Mutations in a minibinder against a Streptococcus DUF6287 domain-containing protein

The surface considered here, on a DUF6287 domain-containing protein from Streptococcus, is a set of strands bordered by loops and a short helix. The strands present small residues such as alanine, glycine and threonine among larger nonpolar and aromatic ones, while the loops offer polar side chains and backbone groups able to form hydrogen bonds. All structures and outcomes below are computed, reflecting the predicted quality of the interface without support from experiment.

Target sequence, possibly a single domain of the protein: MVETAQTFPSQSQSSSNEDRLDLEQIAYGDFSRLSGTWTNDLGESITLTQDGQVSLSQSQALYQITTNIVKDDVYFGTIYNPDSMTDSAAFIVVPKGVADPFLGEVGTNDRLIVGQCGSASEHPFFKH

Starting minibinder, 77 residues: QEFERYDLDIEDDDGIKIKYIEKSKDYVFAEVEFDGKIFEFWFKLNSRYGYSIYIYSLEALNIYSQVKVLVLKYLRR

Computed backbone of the complex, before any changes:
Amino acid sequence: MVETAQTFPSQSQSSSNEDRLDLEQIAYGDFSRLSGTWTNDLGESITLTQDGQVSLSQSQALYQITTNIVKDDVYFGTIYNPDSMTDSAAFIVVPKGVADPFLGEVGTNDRLIVGQCGSASEHPFFKH
Amino acid sequence: QEFERYDLDIEDDDGIKIKYIEKSKDYVFAEVEFDGKIFEFWFKLNSRYGYSIYIYSLEALNIYSQVKVLVLKYLRR
Repeated sequence: MVETAQTFPSQSQSSSNEDRLDLEQIAYGDFSRLSGTWTNDLGESITLTQDGQVSLSQSQALYQITTNIVKDDVYFGTIYNPDSMTDSAAFIVVPKGVADPFLGEVGTNDRLIVGQCGSASEHPFFKH
Repeated sequence: QEFERYDLDIEDDDGIKIKYIEKSKDYVFAEVEFDGKIFEFWFKLNSRYGYSIYIYSLEALNIYSQVKVLVLKYLRR
């Protein structure tokens, strides 16, 4: 009756959020969970490598990612073209079940908000 | 027409302070203080292609997306 080493405080961290992105790994520079091709409703695509190189369907440049912060379960980053200081954009990762940072809308799928203009948040990218 | 200036004193939980915004038809300029330094950001409002900014340092890249969220949320409301 005394396998009660468990009598102490309940620690119900038993299940990691299955499938939820690990934003701390992403912030550390491990983009393997994001790697692949993502598309939006405008027919644009983004391809990421596990090392954080980014190519965009509408640009011939190769971009790199730098982390701003992880906050409220959202990854705030920036992609930039190392060969052109003026060629960069927001790169925001919103996991499924998490509210986007613009309108607070919760989604059922992971998505990326990528772009410089105000409307980029209206056309999130989803993984194939 | 003339640009409009918004003198703001908003600070997020991470210490990013938007000092002011100047808005035109096509662009928003924001002056930002962070970690004791002043940064200047330009955002396009009406770009057909959605990808164009002016950033003068790698350090500014590290706060760019947070600044963008703060500025655009304010301008929406």

Each candidate is made from the baseline, meaning the best design so far, and is compared with it. The first baseline is the starting design, which the model cannot place on the target with confidence. Mutations are always in the binder, and target residues are identified as such.

Candidate 1. L61F and N62A, at adjacent positions in the binder's helix, together score below the baseline and are dropped. The first enlarges a nonpolar side chain into an aromatic ring, and the second removes a polar amide. Neither design has a reliable pose, so contacts cannot explain the decline or assign it to one mutation.

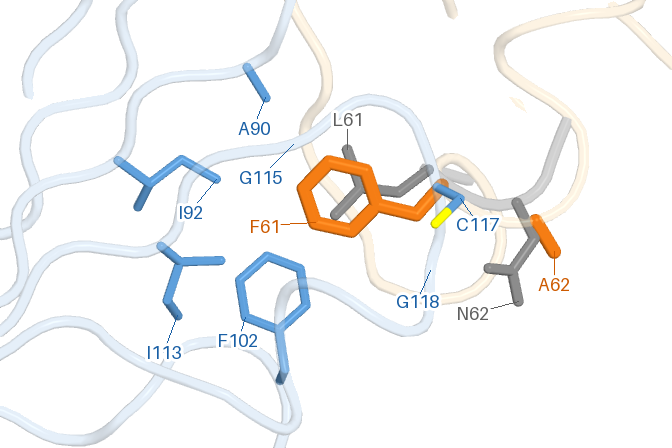
L61F and N62A near target A90, I92, F102 and C117, with the old binder laid onto the new pose, old side chains in gray, new ones in orange and target residues in blue. The close-ups each come from a single predicted structure, whose polar contacts are dashed; the discussion ignores those that don't recur across predictions.

Candidate 2. Y64F, also in the helix, makes the design less likely to bind, by the model. The mutation keeps the aromatic ring and removes only its hydroxyl. With the binder's placement uncertain before and after, no lost interaction can be identified. Y64 stays.

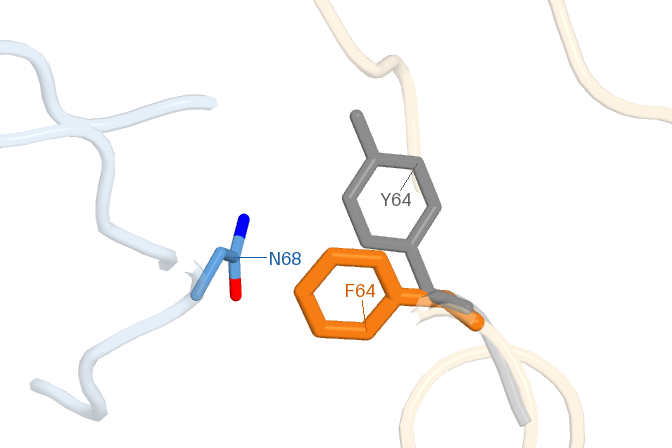
Y64F near target N68, with the old binder laid onto the new pose.

Candidate 3. N62K scores about level with the baseline and is not kept. A long, positively charged side chain replaces a short neutral amide on the helix, and the binder still lacks a well-defined position on the target.

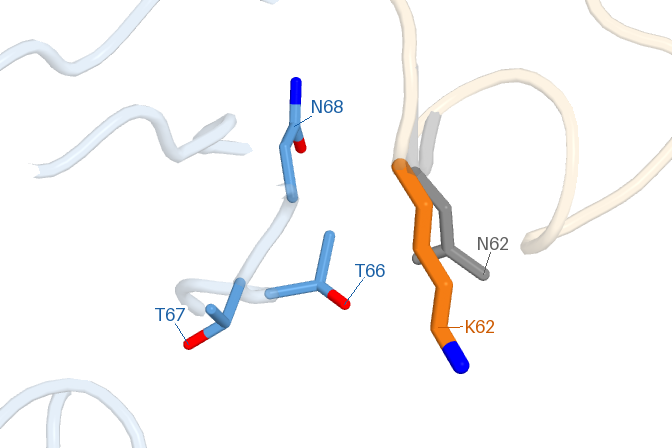
N62K beside target T66, T67 and N68.

Candidate 4. With N62H, the design scores below the baseline, so the asparagine remains. An imidazole ring fares worse at this helical position than the flexible lysine, but there is no trustworthy pose from which to say why.

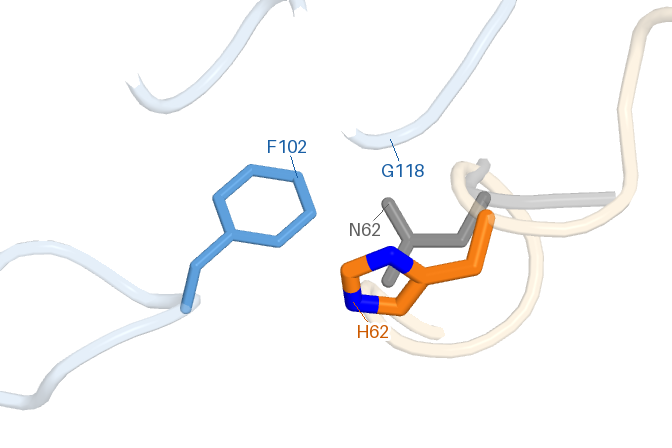
N62H near target F102 and G118, with the old binder superimposed on the new pose.

Candidate 5. S52Q, in a binder loop, leaves the predicted likelihood of binding essentially unchanged. Glutamine carries a polar group farther from the backbone than serine does, yet the placement of the binder remains unresolved. The starting design is still the baseline.

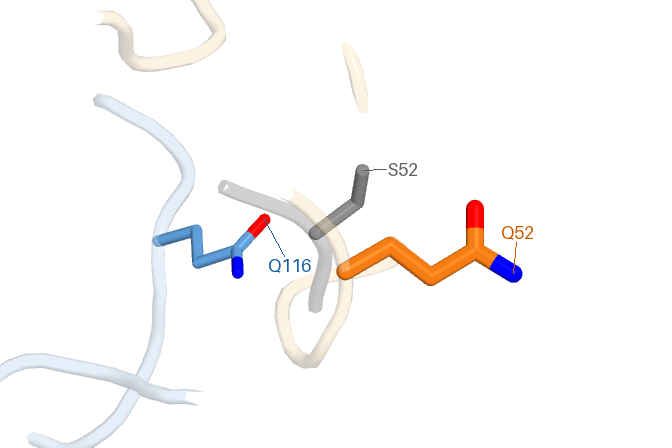
S52Q shown with target Q116.

Candidate 6. Y54V in a loop and L72F in the helix together score above the baseline. The model now settles on a pose, in which F72 rests against target G118, at the start of the target's short helix, and V54 only grazes target T86, S88 and Q116. Glycine leaves the backbone exposed, which may suit a flat aromatic ring. Removing the bulky tyrosine could also help the binder's loop fit, and the two effects cannot be separated. Both mutations enter the baseline.

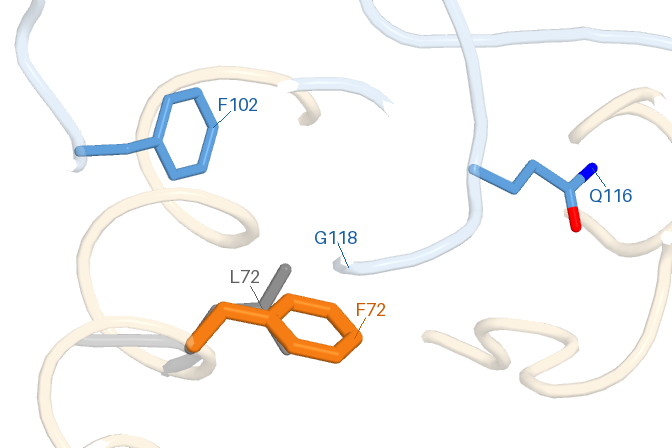
L72F among target F102, Q116 and G118.

Candidate 7. Y49F in a loop and K68F in the helix make the design far more likely to bind, by the model, and both are carried forward. Y49 has only glancing contact with the polar target residues E44 and Q58, whereas F49 packs against target L56, V114 and G115. Losing the hydroxyl plausibly lets the ring settle into less polar surroundings. K68 lies against target F102 and Q116 and hydrogen-bonds to the backbone of target G115 and C117. F68 gives up those bonds but packs against all of these residues and target A90, suggesting that a ring fills this site better than a charged chain that is costly to bury. Elsewhere, binder K44 gains packing and a backbone-to-backbone hydrogen bond with target Q116, to which the backbone of binder G50 also bonds. Binder L61, S65 and Q66 lose their packing on target M85, I92 and F76, respectively. The gain belongs to the pair, since neither mutation is tested alone.

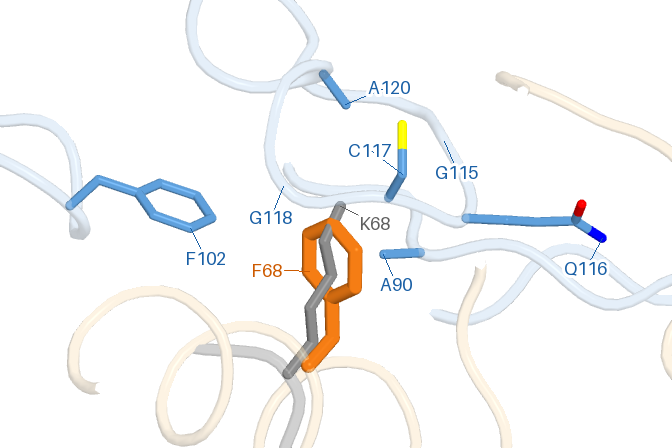
K68F with target A90, F102, G115, Q116 and C117.

Candidate 8. N62Q scores on a par with the baseline and is not adopted. Asparagine and glutamine both make a backbone hydrogen bond to target N68, an interaction that need not depend on side-chain length. Binder S65 and Q66 regain contact with target I92 and F76, while binder G50 loses its bond to target Q116, with no evident net effect.

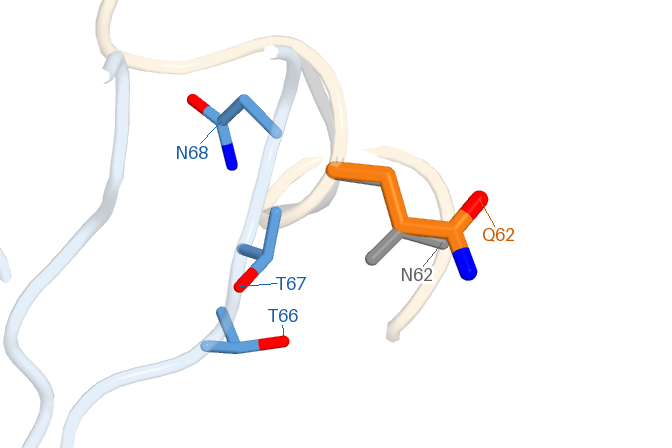
N62Q beside target T66, T67 and N68.

Candidate 9. The helix mutation L61W scores below the baseline, and leucine is retained. Tryptophan preserves the backbone hydrogen bonds to target N68 and T78 and the packing against target Y80, so its extra bulk finds no new partner. Farther away, binder K44 trades its packing and backbone pairing with target Q116 for a different hydrogen bond, binder F43 meets that glutamine, and binder F49 exchanges target G115 for E44. The large indole may nudge the binder out of its preferred seating, although the local contacts do not explain the decline.

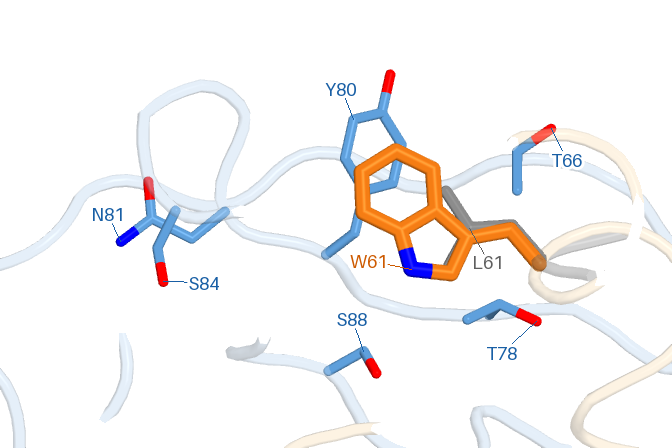
L61W among target T66, T78, Y80 and S88.

Candidate 10. Combining L8A with Y64F makes no appreciable difference to predicted binding, and neither is kept. Loop position 8 has no persistent contact with the target as either leucine or alanine. Y64 lies across target T78, S88, A89 and A90 and hydrogen-bonds to the backbone of target S88. F64 loses that bond, keeps the packing and also reaches target Q116. Binder K44 again loses its packing and backbone pairing with target Q116, so that loss alone is unlikely to account for the result with L61W.

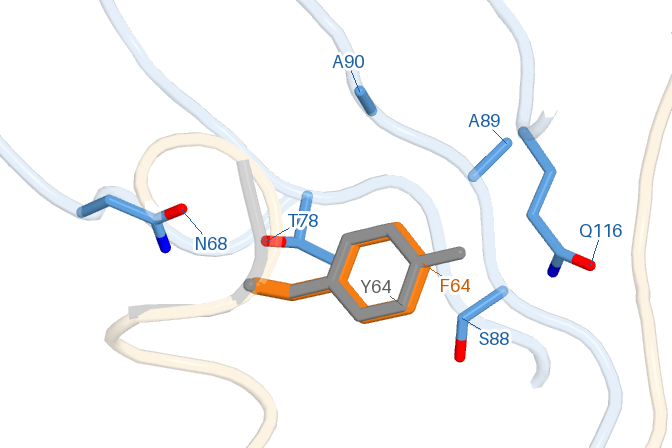
Y64F with target T78, S88, A89, A90 and Q116.

Candidate 11. I55K, in the loop preceding the helix, scores above the baseline and becomes part of it. Isoleucine packs against target M85, while lysine lies against the neighboring target T86. New packing also appears between binder F49 and target Q116, binder L58 and target Y80, and binder L61 and target T78. A flexible chain with a charged tip may suit this largely polar target loop better than a branched hydrocarbon, letting nearby residues sit closer. Target D87 is next in the loop, but no salt bridge to it is predicted.

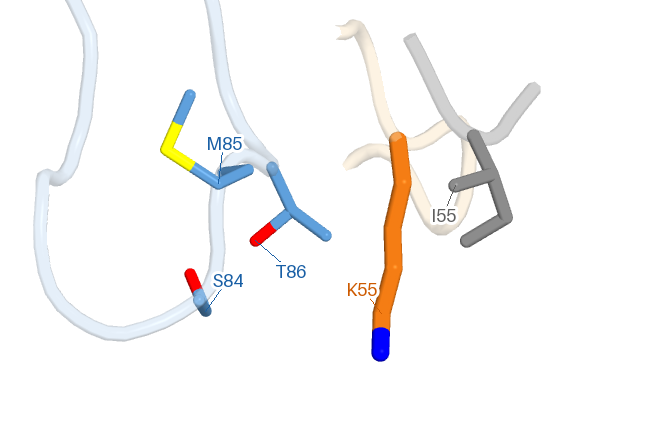
I55K next to target S84, M85 and T86.

Candidate 12. F29I in the binder's fourth strand and Q66E in its helix give a design that scores far below the baseline, and both are discarded. Position 29 has no lasting contact with the target in either form, and E66 packs against target I69 just as Q66 does. Binder R48 loses its packing on target L42, and binder K44 exchanges its packing and backbone pairing with target Q116 for another hydrogen bond. Binder F49 and F68 pick up target Q58 and I92, respectively. These shifts do not clearly explain so large a drop. A negative charge beside a nonpolar target residue may be costly, or the loss of F29 may disturb the binder's own fold, but neither mutation is isolated.

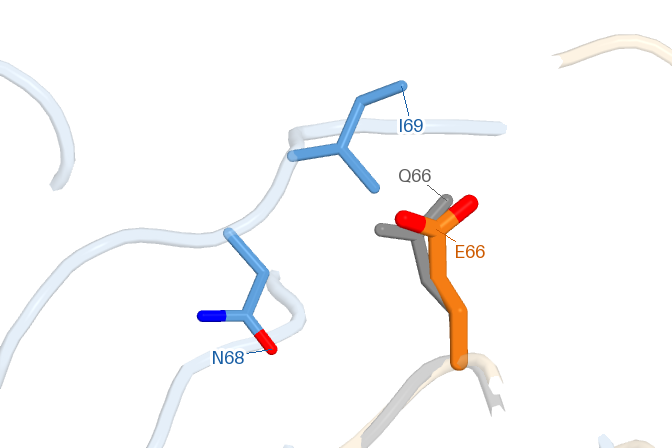
Q66E beside target N68 and I69.

Candidate 13. With K44N in the fifth strand and N62A in the helix, the design is about as likely to bind as the baseline, by the model. N44 still packs against target Q116 and makes a backbone hydrogen bond to it, though the backbone-to-backbone pairing is gone. A62 gives up the hydrogen bonds to target T66 and N68 and merely brushes the latter. Binder F43 gains contact with target Q116 as binder F49 and G50 lose it, and F49 exchanges target A89 for F125. The lost polar contacts appear dispensable or compensated. Neither mutation is retained.

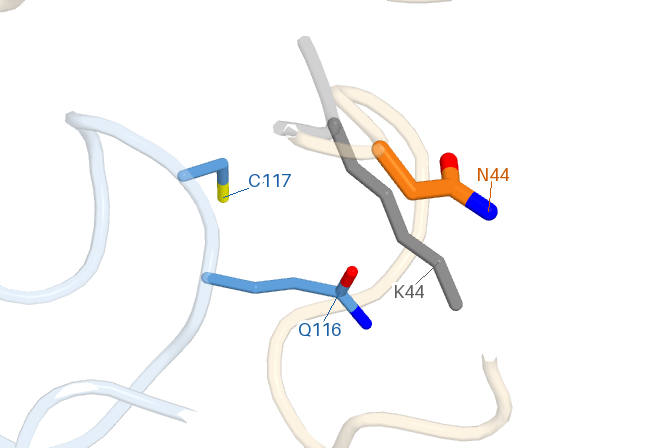
K44N next to target Q116 and C117.

Candidate 14. Y51K and S65A together score much the same as the baseline, which stands. Loop position 51 only skims target D87 as tyrosine, and target T86 and D87 as lysine. In the helix, A65 loses the serine's hydrogen bonds to target T78 and the backbone of target G77. It keeps the backbone bond to target N68 and the contact with target A90, and adds packing against target F76. Binder S52 also gains a backbone pairing with target T86, and binder Q66 meets target N68. These additions may offset the missing hydroxyl.

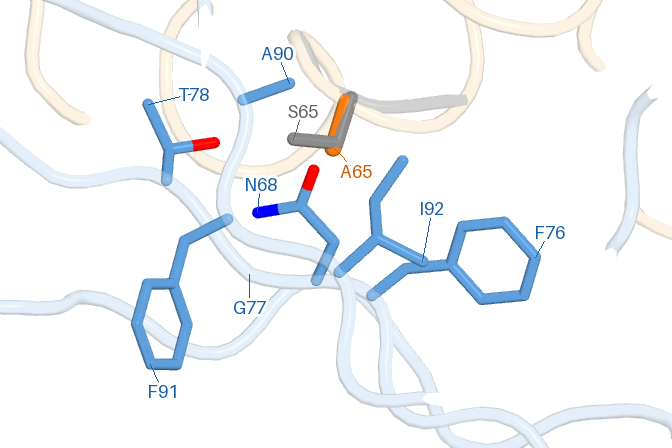
S65A among target N68, F76, G77, T78 and A90.

Candidate 15. Y64F on its own scores level with the present baseline and is not carried forward. The ring still covers target T78, S88, A89 and A90, without the hydrogen bond to the backbone of target S88. Binder Y51 gains packing on target L56 and D87, binder F49 trades target A89 and Q116 for E44, and binder S65 loses its bond to target T78. In this pose the hydroxyl seems to add little. The same mutation scores below the starting design in candidate 2, so the tolerance apparently depends on the surrounding sequence.

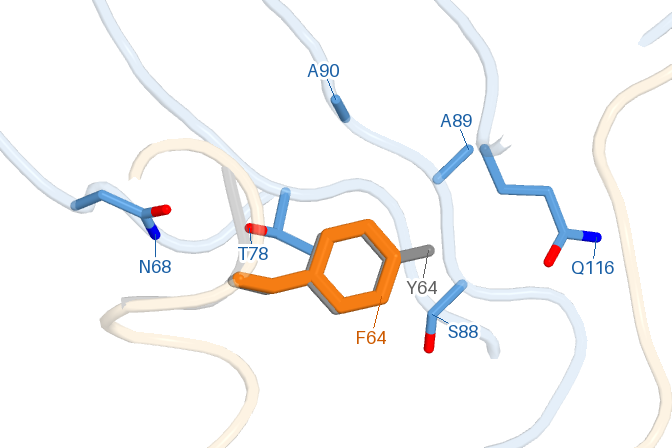
Y64F alongside target N68, T78, S88, A89 and A90.

Candidate 16. Pairing K44N with Y64F leaves predicted binding about where it is, and the baseline is unchanged. N44 makes only a backbone hydrogen bond to target Q116, where lysine also packs against it. F64 keeps the ring's packing, loses the bond to target S88 and adds a backbone bond to target N68. Binder F43 again meets target Q116 as F49 and G50 let go, and binder K55 moves from target T86 to M85. The interface seems able to absorb these changes by rearranging locally.

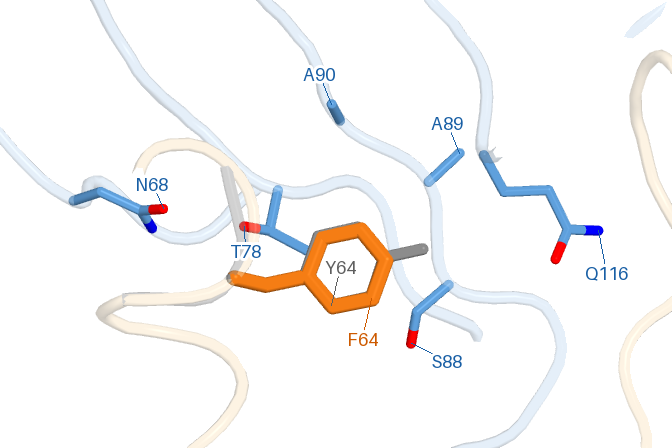
Y64F with target N68, T78, S88, A90 and Q116.

The best design overall is candidate 11, which carries Y49F, Y54V, I55K, K68F and L72F. It scores far above the starting design, and its interface is predicted with confidence.

Final sequence: QEFERYDLDIEDDDGIKIKYIEKSKDYVFAEVEFDGKIFEFWFKLNSRFGYSIVKYSLEALNIYSQVFVLVFKYLRR

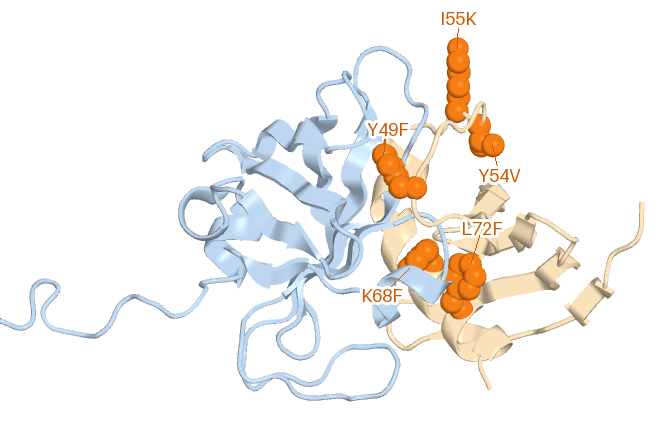
The whole final complex, with the target in pale blue, the binder in pale orange and side chains that differ from the start as orange spheres.

Against this target, the predictions favor a helix that lays nonpolar and aromatic side chains across the strands and adjoining loops. Binder L58 and L61 meet target Y80, the ring at 64 covers target T78 and S88 to A90, and binder V69 meets target F76, P101 and F102. Phenylalanines at binder positions 68 and 72 cover the target stretch from G115 to G118, and another at loop position 49 reaches target L56, although each is supported only as part of a pair of mutations. At binder position 55, lysine is favored over isoleucine on its own evidence.

Polar contacts surround this core. Binder K44, R48 and G50 hydrogen-bond to target Q116, and binder D14, R48 and R76 form salt bridges, untested by mutation, with target K71, E44 and E122, respectively. Once the pose is established, the model tolerates asparagine at binder position 44, glutamine or alanine at 62, phenylalanine at 64 and alanine at 65 in the combinations tried, without preferring them. It disfavors enlarging L61 to tryptophan, and strongly disfavors replacing F29 with isoleucine while placing glutamate at 66, beside target I69.